Reading an antibody interface on a coiled-coil protein

The starting design is an antibody Fv, modelled across two helical stretches of a coiled coil domain-containing protein from Gammaproteobacteria. All structures and binding outcomes here are computed, not measured.

Target: MDKKQAYQDKMDARLKEWDAKLAELEARAARAEAEQKLAYYEQLESLREKQKSARQQLEALRDASEDAWEEITDGMERAWDDLSLAIKNASQRFK

Starting design: VH: EVQLVESGGGLVQPGGSLRLSCAASGFTFSDYDMTWVRQAPGKGLEWVSVILDDGVAGYADSVKGRFTISRHNSKNTLFLQMNSLRAEDTAVYYCARIDDEPSLGVWGQGTTVTVSS VL: DIQMTQSPSSLSASVGDRVTITCRASQSVYDYLNWYQQKPGKAPKLLIFAASNLQTGAPSRFSGSGSGTDFTLTISSLQPEDFATYYCQQNFATPHWTFGQGTKLEIK

Predicted starting complex, target first:
Amino acid sequence: MDKKQAYQDKMDARLKEWDAKLAELEARAARAEAEQKLAYYEQLESLREKQKSARQQLEALRDASEDAWEEITDGMERAWDDLSLAIKNASQRFK
Amino acid sequence: EVQLVESGGGLVQPGGSLRLSCAASGFTFSDYDMTWVRQAPGKGLEWVSVILDDGVAGYADSVKGRFTISRHNSKNTLFLQMNSLRAEDTAVYYCARIDDEPSLGVWGQGTTVTVSS
Amino acid sequence: DIQMTQSPSSLSASVGDRVTITCRASQSVYDYLNWYQQKPGKAPKLLIFAASNLQTGAPSRFSGSGSGTDFTLTISSLQPEDFATYYCQQNFATPHWTFGQGTKLEIK
Repeated sequence: MDKKQAYQDKMDARLKEWDAKLAELEARAARAEAEQKLAYYEQLESLREKQKSARQQLEALRDASEDAWEEITDGMERAWDDLSLAIKNASQRFK
Repeated sequence: EVQLVESGGGLVQPGGSLRLSCAASGFTFSDYDMTWVRQAPGKGLEWVSVILDDGVAGYADSVKGRFTISRHNSKNTLFLQMNSLRAEDTAVYYCARIDDEPSLGVWGQGTTVTVSS
Repeated sequence: DIQMTQSPSSLSASVGDRVTITCRASQSVYDYLNWYQQKPGKAPKLLIFAASNLQTGAPSRFSGSGSGTDFTLTISSLQPEDFATYYCQQNFATPHWTFGQGTKLEIK
């Protein structure tokens, strides 16, 4: 229980930080030149799909048996790493 | 001057392990994402792994589960732990700094890994 | 993974020639395309980023063009120090950045 709650708190904090970064990237894309917008919006769509995947894993964790815990948290960490890498790439590109 | 220097390469048998190091100088190491790129003899460049400034890592499918990228920011050092080495891992291994527009603007000289029985 | 295919694989040219090297992506990478130069026994060096932007310190005889799937590196007047292998690299798909197989430019 302490481990599960600590992990959920960690993931809630990550989701809030990620939402703030995504909102910033969306603002940059909205003011981008027309020729850049297509690339930026495709990257944003990919980021939103990765966000959805991470949220689905968090939902699965709430319902998970203790036996399934390790597999679900491993899947969540991989999804989060994917998301972090994608956000960083967009942040270095978006003007 | 901005500089990266790799070390730790050598000859190793299949199934063996090596740890590569990359010493950084001339810039604030903790501000930059870092990557490893390798080049097999007579072949082209292949991306291997990336580590963000916060420690989040990514890997090429060919090395996932066998290689671990890490960094020690207070010592300005990037690492690549290579386990379960195979003949196809034989290459010169370069570390590189990831600059904006993501591009590899700073490279080390490379260190050679030879996996042979 | 996005495959990057360079043409030609090798070519011979004389000092003073205009040289063109192409790179094709298996799907659109927009302008997320870098070019690197590698001399024998040396590390690669960034020449062009974002398809067309010359890296600081790179000679102005190098230029890049293209977007989407088709890209070109041009050397307007080949110099002796330009004999090297050239690689394109896409950085659109994360984390799986991919390089072209390389184009070796040799003296004729």

H: and L: mark the antibody's heavy and light chains, each numbered sequentially; unprefixed residues are the target's. The light chain's L:Tyr30, L:Tyr32 and L:Phe92 cover the stretch from Leu38 to Gln43. Both chains meet the stretch from Asp81 to Arg93, where H:Asp33 and H:Asp53 form salt bridges with Lys88, and H:Glu101 and L:Asp31 with Arg93. Each variant is made from, and compared with, the parent, the best design so far.

1. Does H:L52Q + L:D31Y reduce predicted affinity for the target? Result: Yes, sharply. In the parent, H:Leu52 rests against Ser84, Leu85 and Lys88, while L:Asp31 pairs with Arg93. Tyrosine cannot supply that negative charge, but the variant has no reliable pose, so the cause is uncertain.

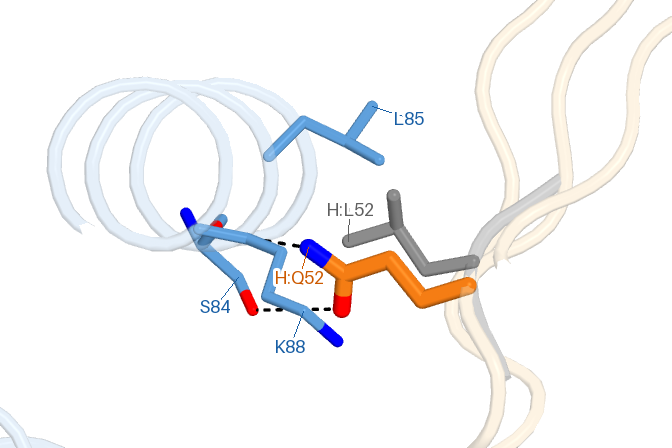
H:L52Q beside Ser84, Leu85 and Lys88, with the old side chain gray, the new one orange and target residues blue. In every panel, a dashed line is a polar contact in that particular model; only those that persist from model to model count as bonds in the text.

2. How does L:N91S + L:F92Y affect the computed favourability of binding? Result: It goes down steeply. L:Asn91 makes a backbone hydrogen bond to Asn89, and L:Phe92 lies against Glu42 and Gln43. Shortening one and adding a hydroxyl to the other leaves no dependable structure to explain the drop.

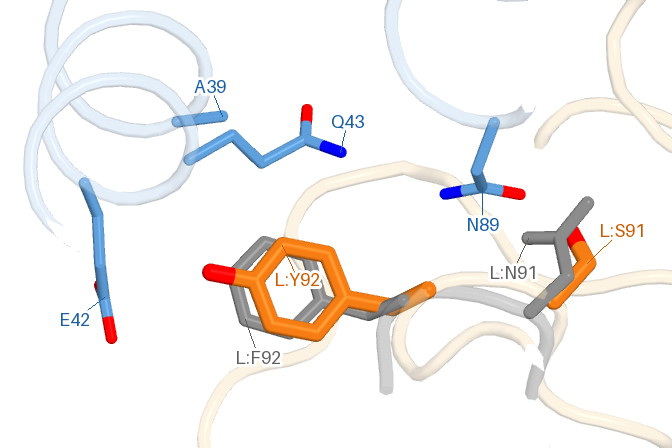
L:N91S + L:F92Y laid onto the parent's pose, with Ala39, Glu42, Gln43 and Asn89.

3. What's H:E101I + L:Y32M likely to do to binding? Result: Greatly diminish it, the prediction says. Isoleucine removes the charge that pairs with Arg93. Methionine lacks both the ring that covers Ala39, Gln43 and Arg93 and the hydroxyl that can bond to Gln43. Without a trustworthy pose, either could be responsible.

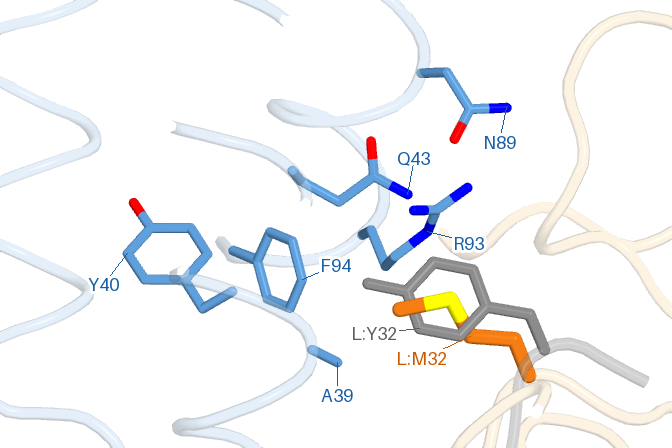
L:Y32M with Ala39, Tyr40, Gln43, Asn89, Arg93 and Phe94.

4. Does H:P102I + L:T94R weaken modelled binding? Result: Yes, severely. H:Pro102 touches Asn89 and Gln92, and L:Thr94 also meets Asn89. Losing proline may loosen the heavy-chain loop, and arginine may be too long, though the variant cannot be placed with confidence.

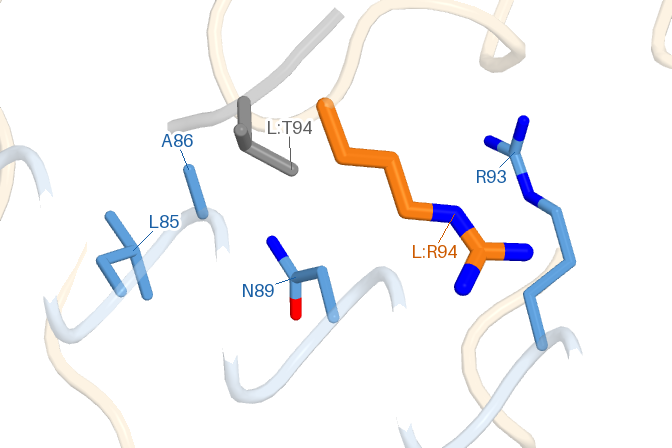
L:T94R near Leu85, Ala86, Asn89 and Arg93.

5. How does predicted binding respond to H:V56M + L:Y30M? Result: It becomes far less favourable. H:Val56 sits against Asp81, Ser84 and Leu85. L:Tyr30 covers Leu38, Ala39 and Glu42, hydrogen bonding to the last. Flexible methionines may fit these surfaces poorly; no firm pose emerges to check.

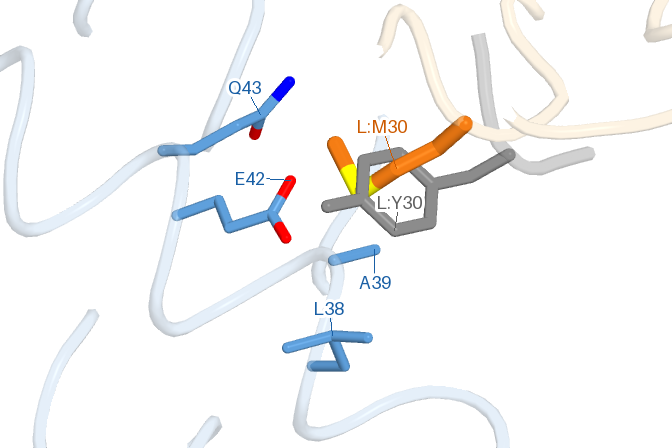
L:Y30M with Leu38, Ala39, Glu42 and Gln43.

6. What's H:D100L + L:P95R expected to do to binding? Result: Diminish it greatly. H:Asp100 only grazes Gln92, whereas L:Pro95 rests on Leu85. Putting a long, charged side chain beside that leucine is a plausible problem, but the variant's placement is unresolved.

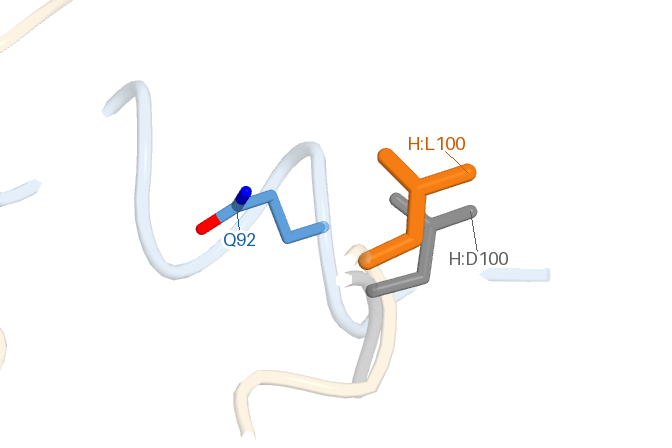
H:D100L laid onto the parent's pose, beside Gln92.

7. Does L:Y30H + L:Y32F reduce computed affinity? Result: Yes, by a wide margin, and the pose becomes unreliable. Both positions stay aromatic but lose the hydroxyls suited to the parent's hydrogen bonds with Glu42 and Gln43. Simply keeping rings at both sites appears insufficient.

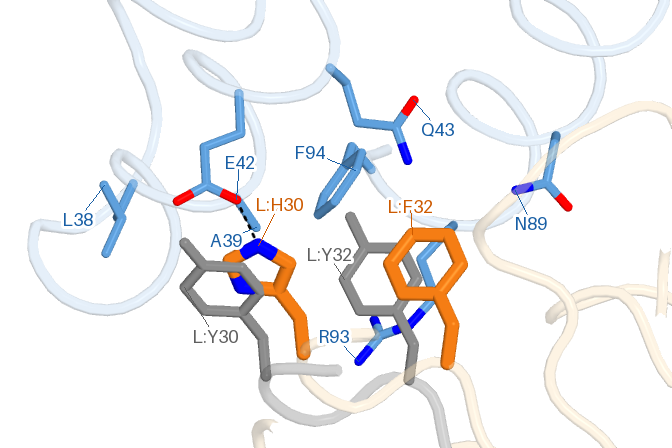
L:Y30H + L:Y32F with Leu38, Ala39, Glu42, Gln43, Asn89, Arg93 and Phe94.

8. How is the modelled favourability of binding affected by H:G58L + L:F92I? Result: It falls a long way. Leucine adds bulk where H:Gly58 just brushes Leu85, and isoleucine replaces the flat ring against Glu42 and Gln43. Crowding or lost coverage could explain this, but no credible pose distinguishes them.

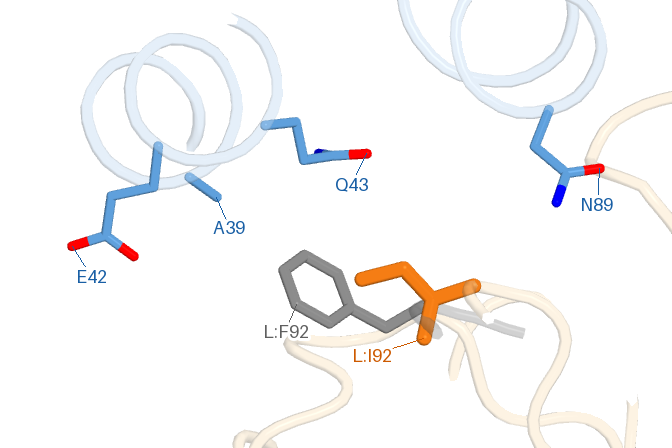
L:F92I near Ala39, Glu42, Gln43 and Asn89.

9. What's H:D53Q + H:E101P likely to do to predicted binding? Result: Weaken it drastically. The replacements remove the acids paired with Lys88 and Arg93. Proline also restricts the backbone where H:Glu101 hydrogen bonds to Gln92. The new contacts cannot be established.

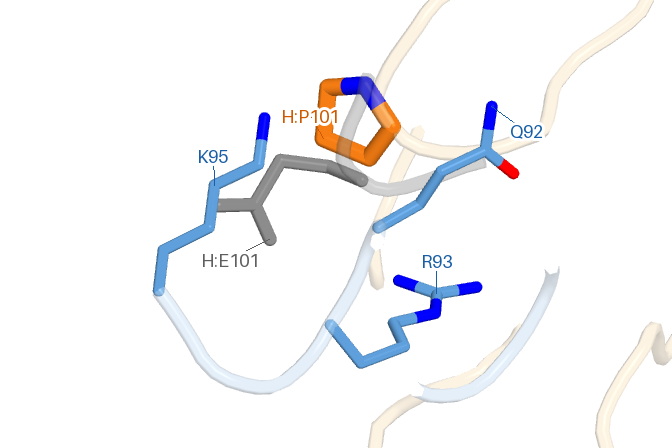
H:E101P with Gln92, Arg93 and Lys95.

10. Does H:L52S + H:I98V reduce predicted affinity? Result: No, it seems to increase, and this variant becomes the parent. H:Ser52 only skims Leu85 and Lys88, and H:Val98 loses isoleucine's faint contact with Gln92. Elsewhere, L:Thr94 gains packing on Leu85 and a hydrogen bond to Asn89, and L:Pro95 reaches Asp82. H:Val56 leaves Ser84, and H:Glu101 loses its bonds to Gln92 and Arg93. The smaller side chains may let the antibody settle differently, though neither can be credited alone.

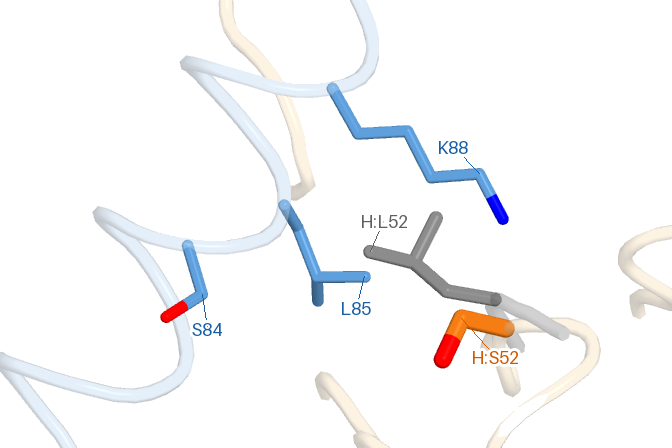
H:L52S beside Ser84, Leu85 and Lys88.

11. How does L:Y32W + L:F92W affect the computed favourability of binding? Result: It goes up, and both replacements pass into the new parent. L:Trp32 gives up tyrosine's hydrogen bond to Gln43 but extends its packing from Gln43 and Arg93 to Tyr40 and Phe94. L:Trp92 adds Ala39 and Glu42 to phenylalanine's Gln43 contact, plus a backbone hydrogen bond to Gln43. H:Glu101 regains its Gln92 bond and pairs with Lys95, while H:Val50 meets Leu85 as L:Pro95 leaves it. The broader rings probably cover this surface more completely.

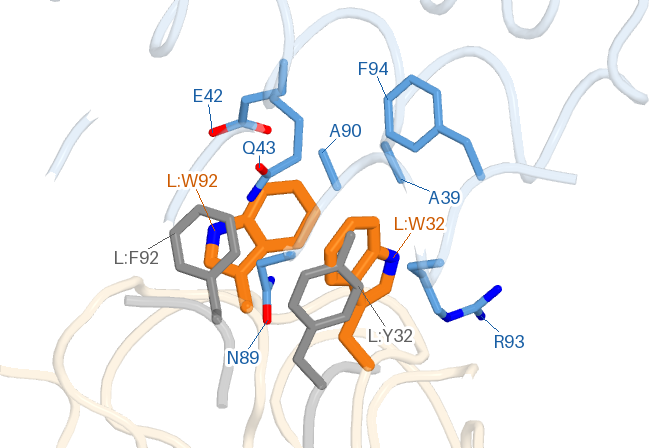
L:Y32W + L:F92W with Ala39, Glu42, Gln43, Asn89, Ala90, Arg93 and Phe94.

12. What's H:D53L + L:D31E expected to do to binding? Result: Diminish it greatly. H:Leu53 loses the Lys88 salt bridge, and L:Glu31, although still acidic, no longer holds Arg93, suggesting that reach matters as well as charge. H:Glu101 loses its Gln92 and Lys95 bonds too, and H:Val50 leaves Leu85. New hydrogen bonds from L:Asn91 to Arg93 and L:His96 to Asp82 apparently do not compensate.

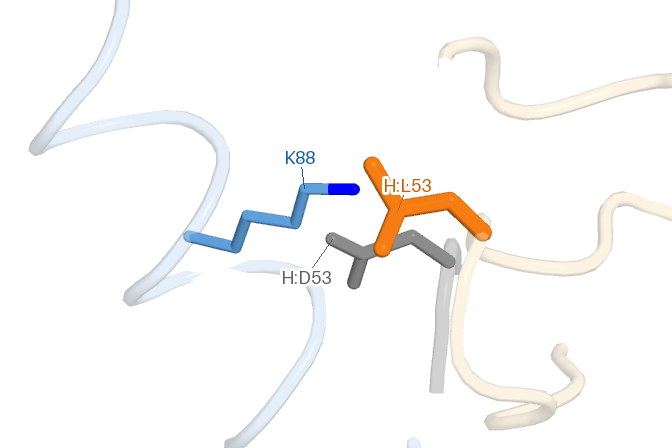
H:D53L beside Lys88.

13. Does H:E101V + L:Y30S lower modelled affinity? Result: Yes, it seems to decrease. H:Val101 merely brushes Gln92 and Arg93, losing the backbone hydrogen bond and the Lys95 salt bridge. L:Ser30 hardly reaches Ala39 and gives up Leu38 and Glu42. Both sites thus lose contact, although L:Pro95 returns to Leu85.

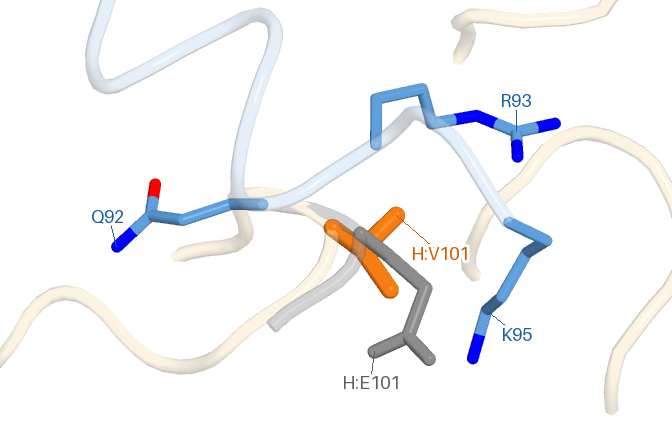
H:E101V near Gln92, Arg93 and Lys95.

14. How is predicted binding affected by H:E101Y + L:Y30I? Result: It becomes much less favourable. H:Tyr101 keeps the Gln92 backbone bond and leans on Arg93, while H:Asp100 takes over the Lys95 salt bridge. L:Ile30 retains only Ala39, and L:Trp32 and L:Trp92 lose Tyr40 and Ala39 respectively. The thinner light-chain coverage is a likely contributor.

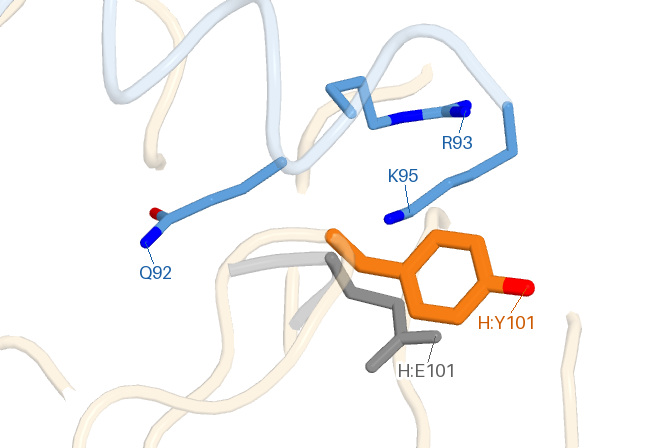
H:E101Y with Gln92, Arg93 and Lys95.

15. What's H:D100L + H:E101N likely to do to binding? Result: Little or nothing is predicted, and the parent stays. H:Leu100 grazes Gln92 just as aspartate does. H:Asn101 loses the Lys95 salt bridge but keeps the Gln92 backbone bond, suggesting that this charge pair is dispensable here.

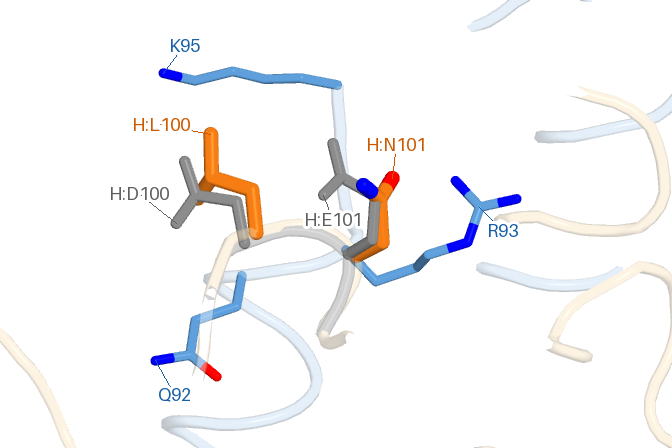
H:D100L + H:E101N beside Gln92, Arg93 and Lys95.

The best design is variant 11, carrying H:L52S + H:I98V + L:Y32W + L:F92W. It has a confidently modelled interface and is predicted to bind far better than the start.

Final design: VH: EVQLVESGGGLVQPGGSLRLSCAASGFTFSDYDMTWVRQAPGKGLEWVSVISDDGVAGYADSVKGRFTISRHNSKNTLFLQMNSLRAEDTAVYYCARVDDEPSLGVWGQGTTVTVSS VL: DIQMTQSPSSLSASVGDRVTITCRASQSVYDWLNWYQQKPGKAPKLLIFAASNLQTGAPSRFSGSGSGTDFTLTISSLQPEDFATYYCQQNWATPHWTFGQGTKLEIK

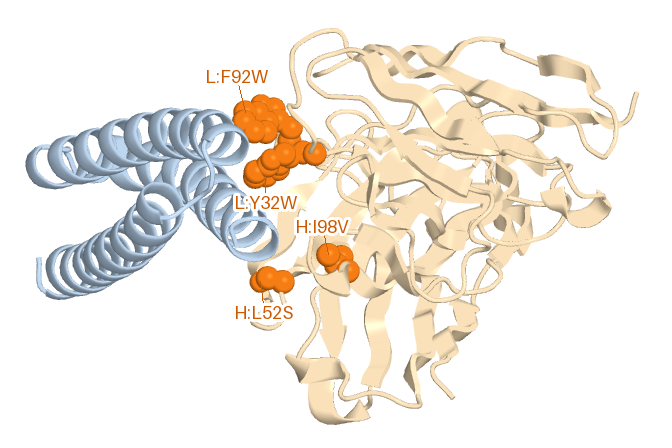
The whole final complex, target pale blue and binder pale orange, with side chains that differ from the start as orange spheres.

For this target, the predictions favour broad aromatic coverage of Leu38 to Gln43 and of Arg93 and Phe94: tryptophans at L:32 and L:92, with tyrosine at L:30 bonding to Glu42. They favour aspartates at H:33 and H:53 facing Lys88, and at L:31 facing Arg93. Compact residues suit the helix from Asp81 to Gln92, including H:Val50, H:Ser52, H:Val56, H:Pro102, L:Thr94 and L:Pro95, with H:Val98 just out of contact. At H:101, glutamate or asparagine preserves the backbone bond to Gln92, and charge appears optional.

The predictions argue against replacing L:Tyr30, using smaller side chains at L:32 and L:92, altering H:Asp53 or L:Asp31, and adding bulk near Leu85 and Asn89. Because every replacement comes paired with another, these single-position preferences remain inferences.